Q: What surface of the target, a Kazal domain protein from Flavobacteriales, does this antibody Fv cover?

A: Two short helices and the loops beside them, a mix of polar and hydrophobic side chains. Every structure and outcome here comes from a prediction model, so real binding may differ.

Q: Here are the starting sequences.

Target: MVSCNKPLNCVPTPSSNNGICIDSTLIVDNGVCTEEWNPVCGCNGVTYSNSCHATIFGGVTSYVPGECCD

Binder: VH: EVQLQQSGAELVKPGASVKLSCKASGYTFPIQVIHWVKQRPGRGLEWIGRIIPEFDIAKYNLKFKSKATLTVDKPSSTAYMQLSSLTSEDSAVYYCARHNTGDNPGMDYWGQGTTLTVSS VL: QAVVTQESALTTSPGETVTLTCRSSTGAITEDTHWNWVQEKPRHLFTGLIGGTGNRIPGVPARFSGSLIGNKAALTITGAQTEDEAIYFCALHDNGVWVFGGGTKLTVL

Computed backbone of the complex, before any changes:
């Protein structure tokens, strides 16, 4: 279940019930995010370095704090 | 209930600047997108741009990039649009609209509009 | 920039099914295209009806539905009601920009 390379406090992938996980209209070409490590787990099962990266580069509509479990 | 309350009508002179406000309530403001739209009689609706308040990151229609500046104040749950170097072409009704992200994303709630009149 | 075209006016009667359409000058609207339908009633009362890739916005009456018909985004009102008399705008997301159509005036007689 949990990858041996993942932290013990990883989080389950959140659901996008009744919604679209990826909304490409959120993406900003040439957008700038902080490089702060404050990871989130997206509804697509991808860990992003922070919520800005999840949103404006990933188009992710739902995420929770923490790294995704694998 | 979700509400977007816009600032009152403005009468301004050519060459001035104006700052319009859009106060959100009934939802978690920084997470949802705010669009700004221009309406002139007989000319339909024009999309000006949108801002993601959580990150203070805006995207503009190229037509409006040198005209409009979108900002937010998170503590007051308020989005702003500043219009600069006003001309009679800027006389219009301006709307803010929430873009619901996640569940069925779309421009679901709209403000009541702010009428801007630019007259010499 | 794309031009979004809608019927200028349509007339229907209470209980009838009516379909409004929305076309882009730059090509077909596909299942991956984001588009919206927005209703304008008197005194600048705007309400979103359809969002995403054709999804009914939560809280919108079930008689309103979005779909693709060929290369057009469509709004169907099944069992039109007199309060549905309004102007309906389509908006398409194209290449990072949203473009509104000219609006369709729907009359319910």
């Amino acid at each position: 279940m949990v990858s041996c390379n993942k932290p013990l406090n990883c989080v389950p992938t959140p659901s996008s019930n009744n919604g679209i996980c990826i909304d490409s209209t959120l993406i900003v070409d040439n957008g700038v995010c902080t490089e702060e490590w404050n990871p989130v787990c997206g509804c697509n099962g991808v860990t992003y370095s922070n919520s800005c990266h999840a949103t404006i580069f990933g188009g992710v509509t739902s995420y929770v704090p923490g790294e995704c479990c694998d | 209930e979700v509400q977007l309350q816009q600032s009152g009508a403005e009468l301004v002179k050519p060459g001035a600047s104006v700052k319009l406000s859009c106060k959100a309530s009934g939802y978690t403001f920084p997470i949802q997108v705010i669009h700004w739209v221009k309406q002139r009689p007989g000319r339909g609706l024009e999309w000006i741009g949108r801002i993601i308040p959580e990150f203070d990151i805006a995207k503009y229609n190229l037509k409006f990039k040198s005209k409009a500046t979108l900002t937010v104040d998170k503590p007051s749950s308020t989005a702003y649009m500043q219009l600069s170097s006003l001309t009679s072409e800027d006389s219009a009704v301006y709307y803010c609209a929430r873009h619901n992200t996640g569940d069925n994303p779309g421009m679901d709630y709209w403000g009541q509009g702010t009428t801007l009149t630019v007259s010499s | 920039q794309a031009v979004v075209t809608q019927e200028s006016a349509l007339t229907t009667s209470p209980g009838e099914t009516v379909t409004l359409t929305c076309r882009s000058s730059t090509g077909a609207i596909t299942e991956d295209t984001h588009w919206n339908w927005v209703q304008e009633k008197p005194r600048h009362l705007f309400t979103g009806l359809i969002g995403g890739t054709g999804n009914r916005i939560p809280g919108v009456p079930a008689r309103f539905s979005g779909s693709l018909i060929g290369n057009k985004a469509a709004l169907t009102i099944t069992g039109a009601q007199t309060e549905d008399e309004a102007i309906y705008f389509c908006a398409l997301h194209d290449n990072g920009v949203w473009v509104f159509g000219g609006g369709t005036k729907l009359t319910v007689l």

How are residues named?

A: Numbering is sequential along each chain. Binder residues carry VH or VL, and all others are the target's. Each mutant is compared with the parent sequence, the best design so far.

Q: What do VH Phe55 to Ile, VL His34 to Glu and VL Thr53 to Asp do together? The originals respectively rest against Ser51, Cys52 and Thr55, contact Asp23 and Thr25, and graze Ile20.

A: The mutant ranks far lower and cannot be placed reliably. Losing the phenyl ring or bringing an acid near Asp23 might be responsible.

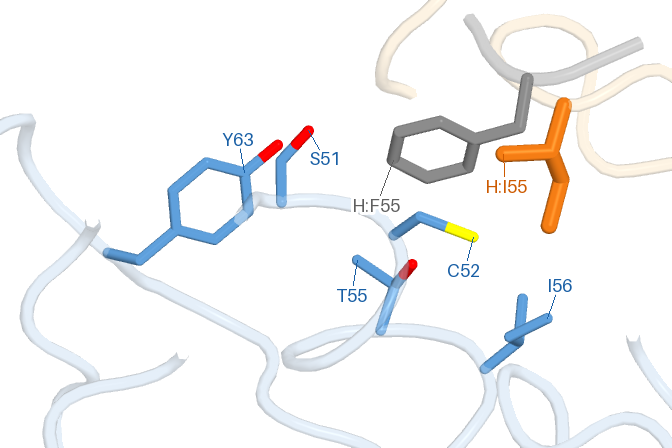
VH Phe55 to Ile beside Ser51, Cys52, Thr55, Ile56 and Tyr63, with the old side chain gray, the new one orange and target residues blue. The close-ups each come from a single predicted structure, whose polar contacts are dashed; only those that persist from model to model count as bonds in the text.

Q: And VH Ile52 to Val, VH Ile57 to Asn and VL His34 to Lys? The first brushes Leu26, Thr55 and Ile56, the second leans on Ile56, and the third meets Asp23 and Thr25.

A: They are predicted to weaken binding greatly. The binding position is uncertain, though an amide may suit Ile56 poorly.

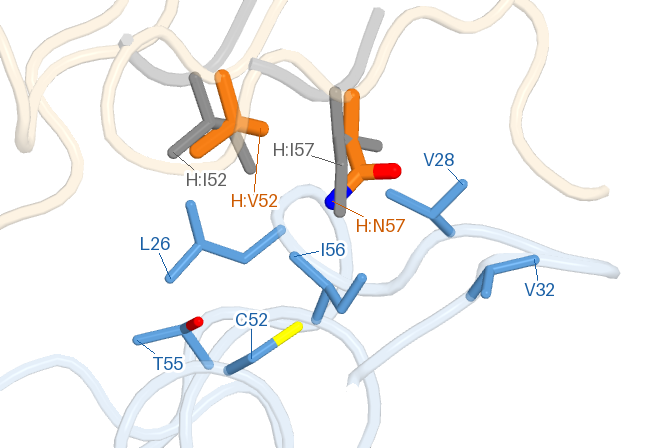
VH Ile52 to Val and VH Ile57 to Asn near Leu26, Val28 and Ile56.

Q: VH Asp103 skims Asn17, Asn18 and Gly19. What about Gly there?

A: It is predicted to be tolerated, ranking about level, and the parent sequence stays. The glycine grazes Gly19 and Ile20, while VH Pro105 settles against Ile20. The acid seems dispensable.

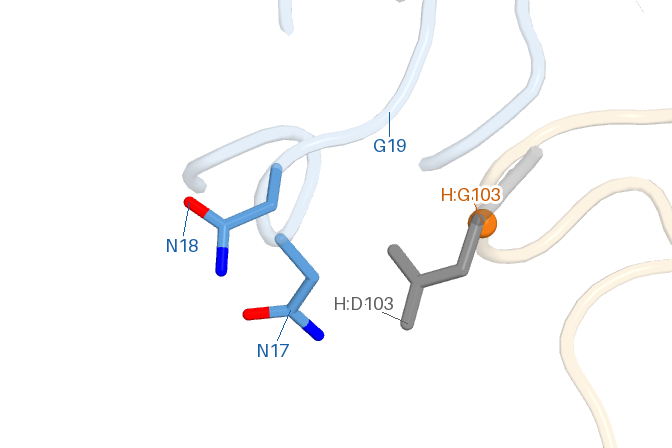
VH Asp103 to Gly beside Asn17, Asn18 and Gly19.

Q: Take VH Asp103 to Thr, VH Asn104 to Phe and VH Pro105 to Asp. The first two lightly touch the loop around Asn18, and the proline brushes Asp23.

A: This mutant ranks lower. With no trustworthy placement, repulsion from Asp23 is only a guess.

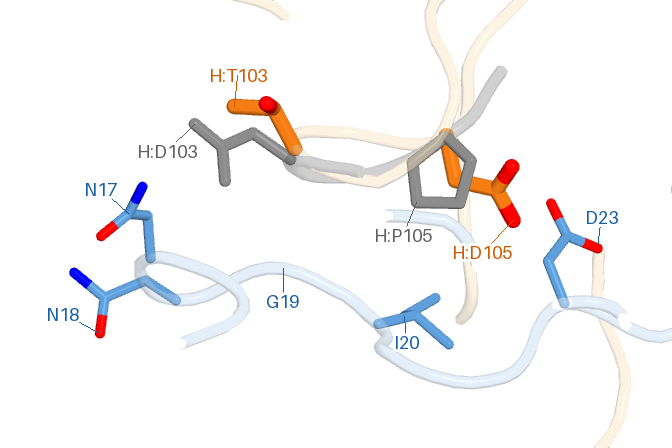
VH Asp103 to Thr and VH Pro105 to Asp near Asn17, Asn18, Ile20 and Asp23.

Q: VH Arg50 hydrogen-bonds to the backbone of Thr25 and Leu26. What if it becomes Tyr?

A: That is predicted to strengthen binding greatly, giving a new parent sequence. Tyrosine keeps the Thr25 backbone bond and lies against Thr25 and Val28. VH Lys59 now bonds to the Ile27 backbone and contacts Val28, and VH Pro105 meets Ile20. A ring with a hydroxyl probably suits this mix of backbone and nonpolar surface.

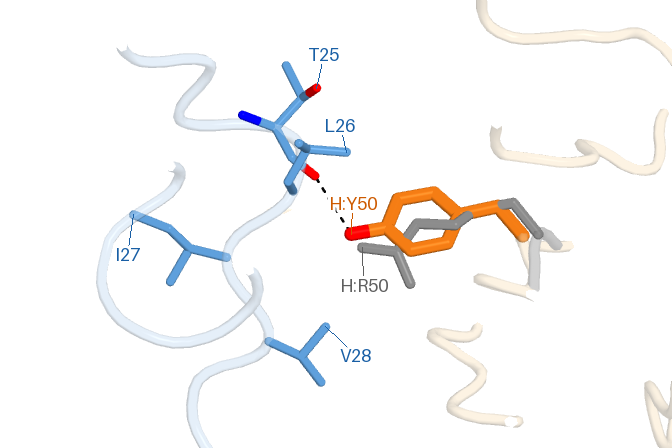
VH Arg50 to Tyr beside Thr25, Leu26, Ile27 and Val28.

Q: How does VH Gly102 to Val fare? The glycine forms backbone hydrogen bonds with Gly19 and Ile20.

A: It is predicted to diminish binding. Valine touches Asn17 but loses those bonds, perhaps because a side chain prevents such a close approach.

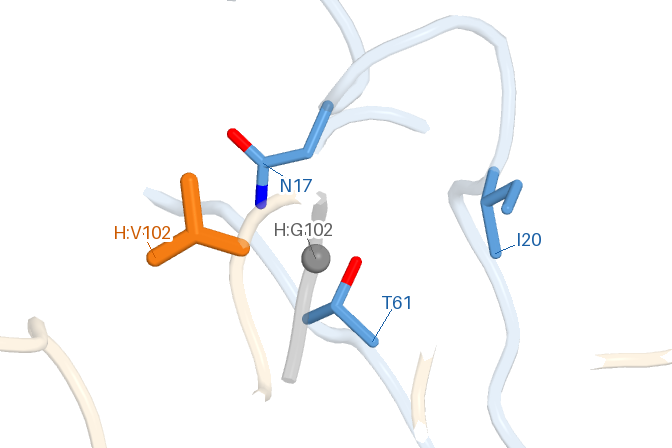
VH Gly102 to Val near Asn17, Ile20 and Thr61.

Q: What about VH Gly102 to Leu, at that backbone contact, with VL Thr53 to Arg, where threonine grazes Ile20?

A: The pair ranks lower. Leucine only brushes Asn17 and Thr61, and arginine Ile22. The missing backbone bonds are again a plausible cause.

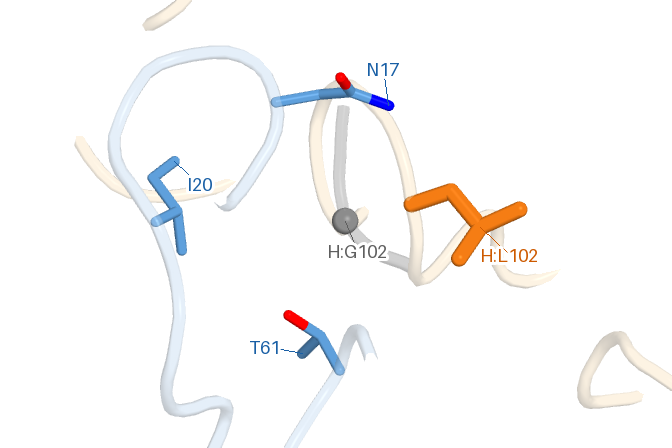
VH Gly102 to Leu near Asn17, Ile20 and Thr61.

Q: And VH Gly102 to Asp with VH Asp103 to Pro, where the originals bond to and skim the Asn17–Ile20 loop?

A: These are predicted to be very damaging. Aspartate grazes Asn17 and Thr61 without the backbone bonds. Proline contacts Asn17 but may also constrain the binder's loop.

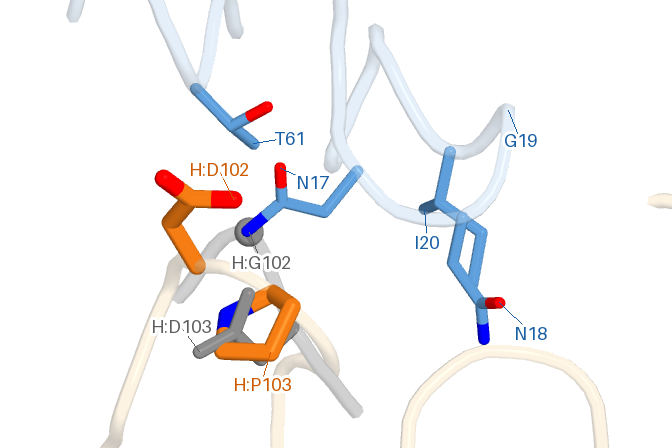
VH Gly102 to Asp and VH Asp103 to Pro near Asn17, Gly19, Ile20 and Thr61.

Q: Consider VH Phe55 to Val, VH His99 to Phe and VH Asp103 to Leu. The originals respectively cover the Cys52 helix, hydrogen-bond to Asp23 and skim the Asn18 loop.

A: The mutant ranks far lower, with no dependable binding position. Valine offers less surface, and phenylalanine's ring cannot hydrogen-bond to Asp23, so either could matter.

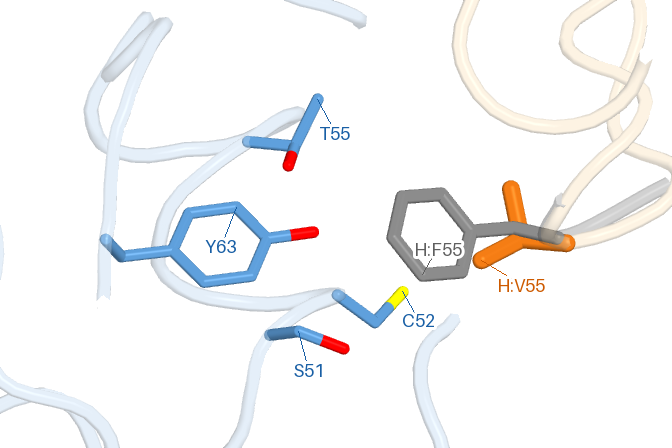
VH Phe55 to Val, laid onto the parent's pose, beside Ser51, Cys52, Thr55 and Tyr63.

Q: What of VH Ile31 to Thr, VH Ile52 to Thr and VH Phe55 to Tyr? The first has no steady contact, the second brushes Leu26, Thr55 and Ile56, and the third covers the Cys52 helix.

A: They are predicted to weaken binding. VH Thr52 contacts Ile56, while tyrosine keeps the helix contacts, reaches Ile56 and hydrogen-bonds to Ser51 and Tyr63. However, VH Gly102 and VH Pro105 lose their hold on Ile20, which may offset those gains.

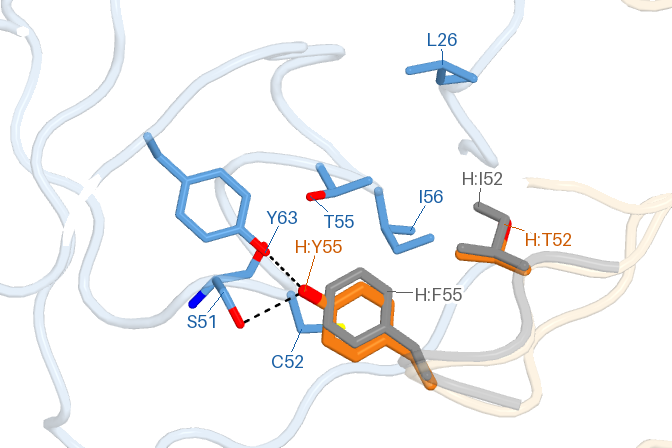
VH Phe55 to Tyr and VH Ile52 to Thr near Ser51, Cys52, Ile56 and Tyr63.

Q: How about VH Thr101 to Ile, VL Glu31 to Thr and VL His93 to Phe? The threonine touches Leu26, the glutamate nothing steadily, and the histidine Thr25.

A: Together they are predicted to boost binding, and all enter the parent sequence. Isoleucine spans Leu26 and Thr61, phenylalanine stays on Thr25, and VL Thr31 makes no steady contact. VH Gly102 loses its Ile20 bond. Added hydrophobic contact may compensate, but no edit can be credited alone.

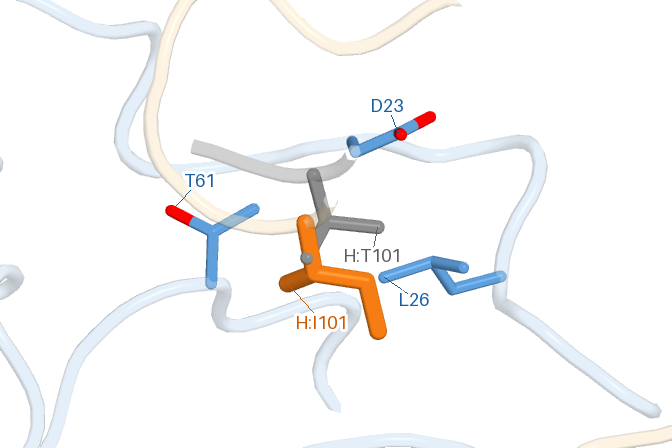
VH Thr101 to Ile near Asp23, Leu26 and Thr61.

Q: VH Ile57 now sits against Val28 and Ile56. What does Phe do there?

A: It ranks far lower. The ring keeps both partners, but VH Tyr50 loses its contacts with Thr25 and Val28 and a backbone bond it has by now regained with Leu26. The added bulk probably displaces it.

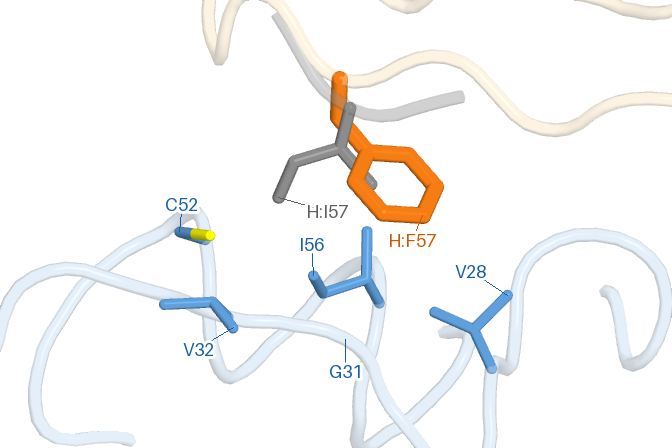
VH Ile57 to Phe near Val28, Val32, Cys52 and Ile56.

Q: And VH Phe55 to Ser with VL Gly52 to Tyr? The ring covers Ser51, Cys52 and Thr55, and the glycine grazes Ile20.

A: The pair is predicted to diminish binding. Serine retains only Cys52, and tyrosine brushes Asp23 and Thr25. VH Glu54 regains a hydrogen bond to Tyr63, but VL His34 leaves Asp23. Reduced helix coverage probably contributes.

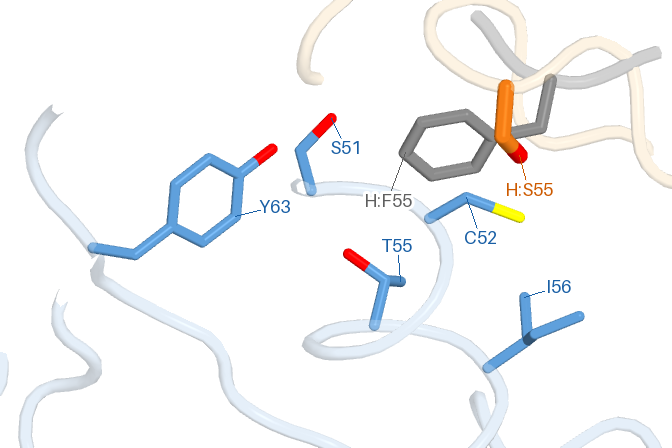
VH Phe55 to Ser near Ser51, Cys52 and Thr55.

Q: VL Phe93 lies against Thr25. What happens with Trp?

A: It is predicted to be tolerated, with no clear gain, so phenylalanine stays. Tryptophan keeps the Thr25 contact, though VH Lys59 loses Ile27 and Val28. A larger ring apparently fits.

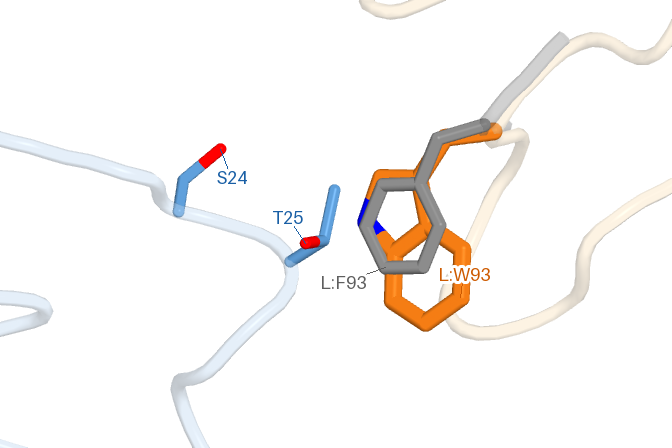
VL Phe93 to Trp beside Ser24 and Thr25.

Q: And VL Phe93 to Ile, at the same Thr25 contact?

A: That is predicted to weaken binding sharply. Isoleucine still touches Thr25, but VL His34 no longer does. A flat ring may support this cluster better than a branched chain.

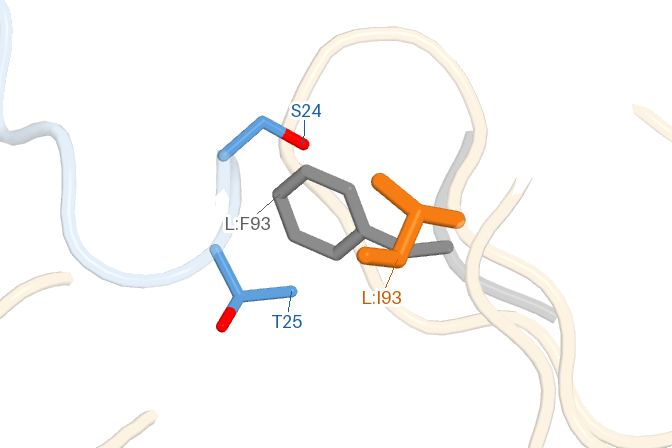
VL Phe93 to Ile beside Ser24 and Thr25.

Q: What about VH Ile57 to Val with VH His99 to Tyr? The isoleucine contacts Val28 and Ile56, and the histidine hydrogen-bonds to Asp23.

A: The combination is predicted to be advantageous and is kept. Valine retains both partners, tyrosine both bonds to and rests against Asp23, and VH Asp103 gains firmer contact with Asn17. Fuller contact at Asp23 or less crowding near Val28 could explain it.

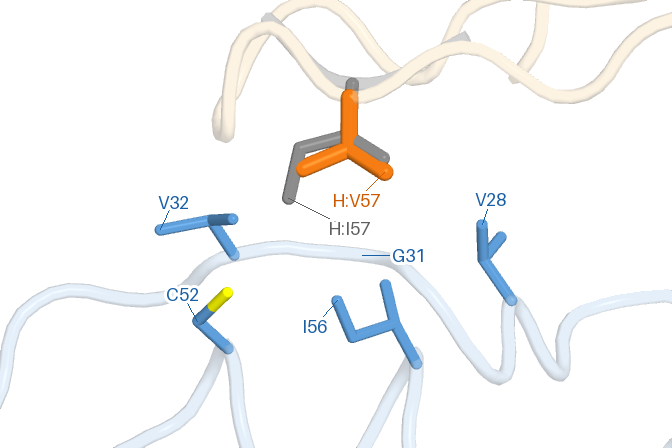
VH Ile57 to Val near Val28, Val32, Cys52 and Ile56.

Q: Which design is best overall?

A: That last mutant, which ranks far higher than the start and has a confidently modelled interface. It carries VH Tyr50, Val57, Tyr99 and Ile101, plus VL Thr31 and Phe93.

Final sequence: VH: EVQLQQSGAELVKPGASVKLSCKASGYTFPIQVIHWVKQRPGRGLEWIGYIIPEFDVAKYNLKFKSKATLTVDKPSSTAYMQLSSLTSEDSAVYYCARYNIGDNPGMDYWGQGTTLTVSS VL: QAVVTQESALTTSPGETVTLTCRSSTGAITTDTHWNWVQEKPRHLFTGLIGGTGNRIPGVPARFSGSLIGNKAALTITGAQTEDEAIYFCALFDNGVWVFGGGTKLTVL

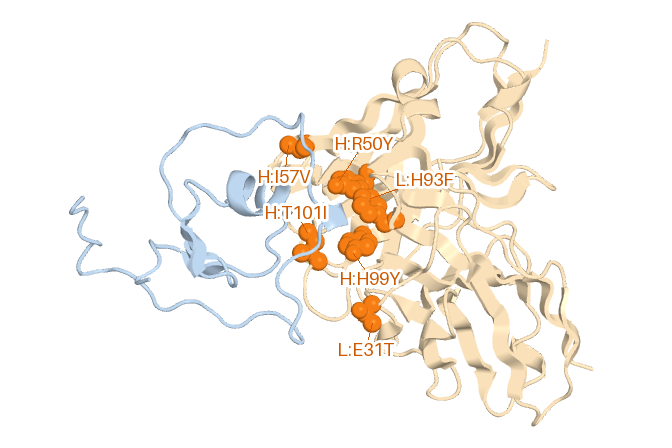
The final complex, with the target pale blue, the binder pale orange and side chains that differ from the start as orange spheres.

Q: So what does this target want from a binder?

A: The predictions favor rings around Thr25: tyrosine at VH 50, which also bonds to the backbone, and Phe or Trp at VL 93, alongside VL His34 and VL Trp98. They also favor a hydrogen-bonding ring at VH 99 for Asp23, a compact aliphatic residue at VH 57 for Val28 and Ile56, and a hydrophobic one at VH 101 for Leu26 and Thr61. VH Phe55 covers the Cys52 helix, although it is never changed alone.

They disfavor a side chain at VH 102, a bulky ring at VH 57 and isoleucine at VL 93. Small residues at VH 55 and charges at VL 34 also look unfavorable, but that evidence comes only from combined edits.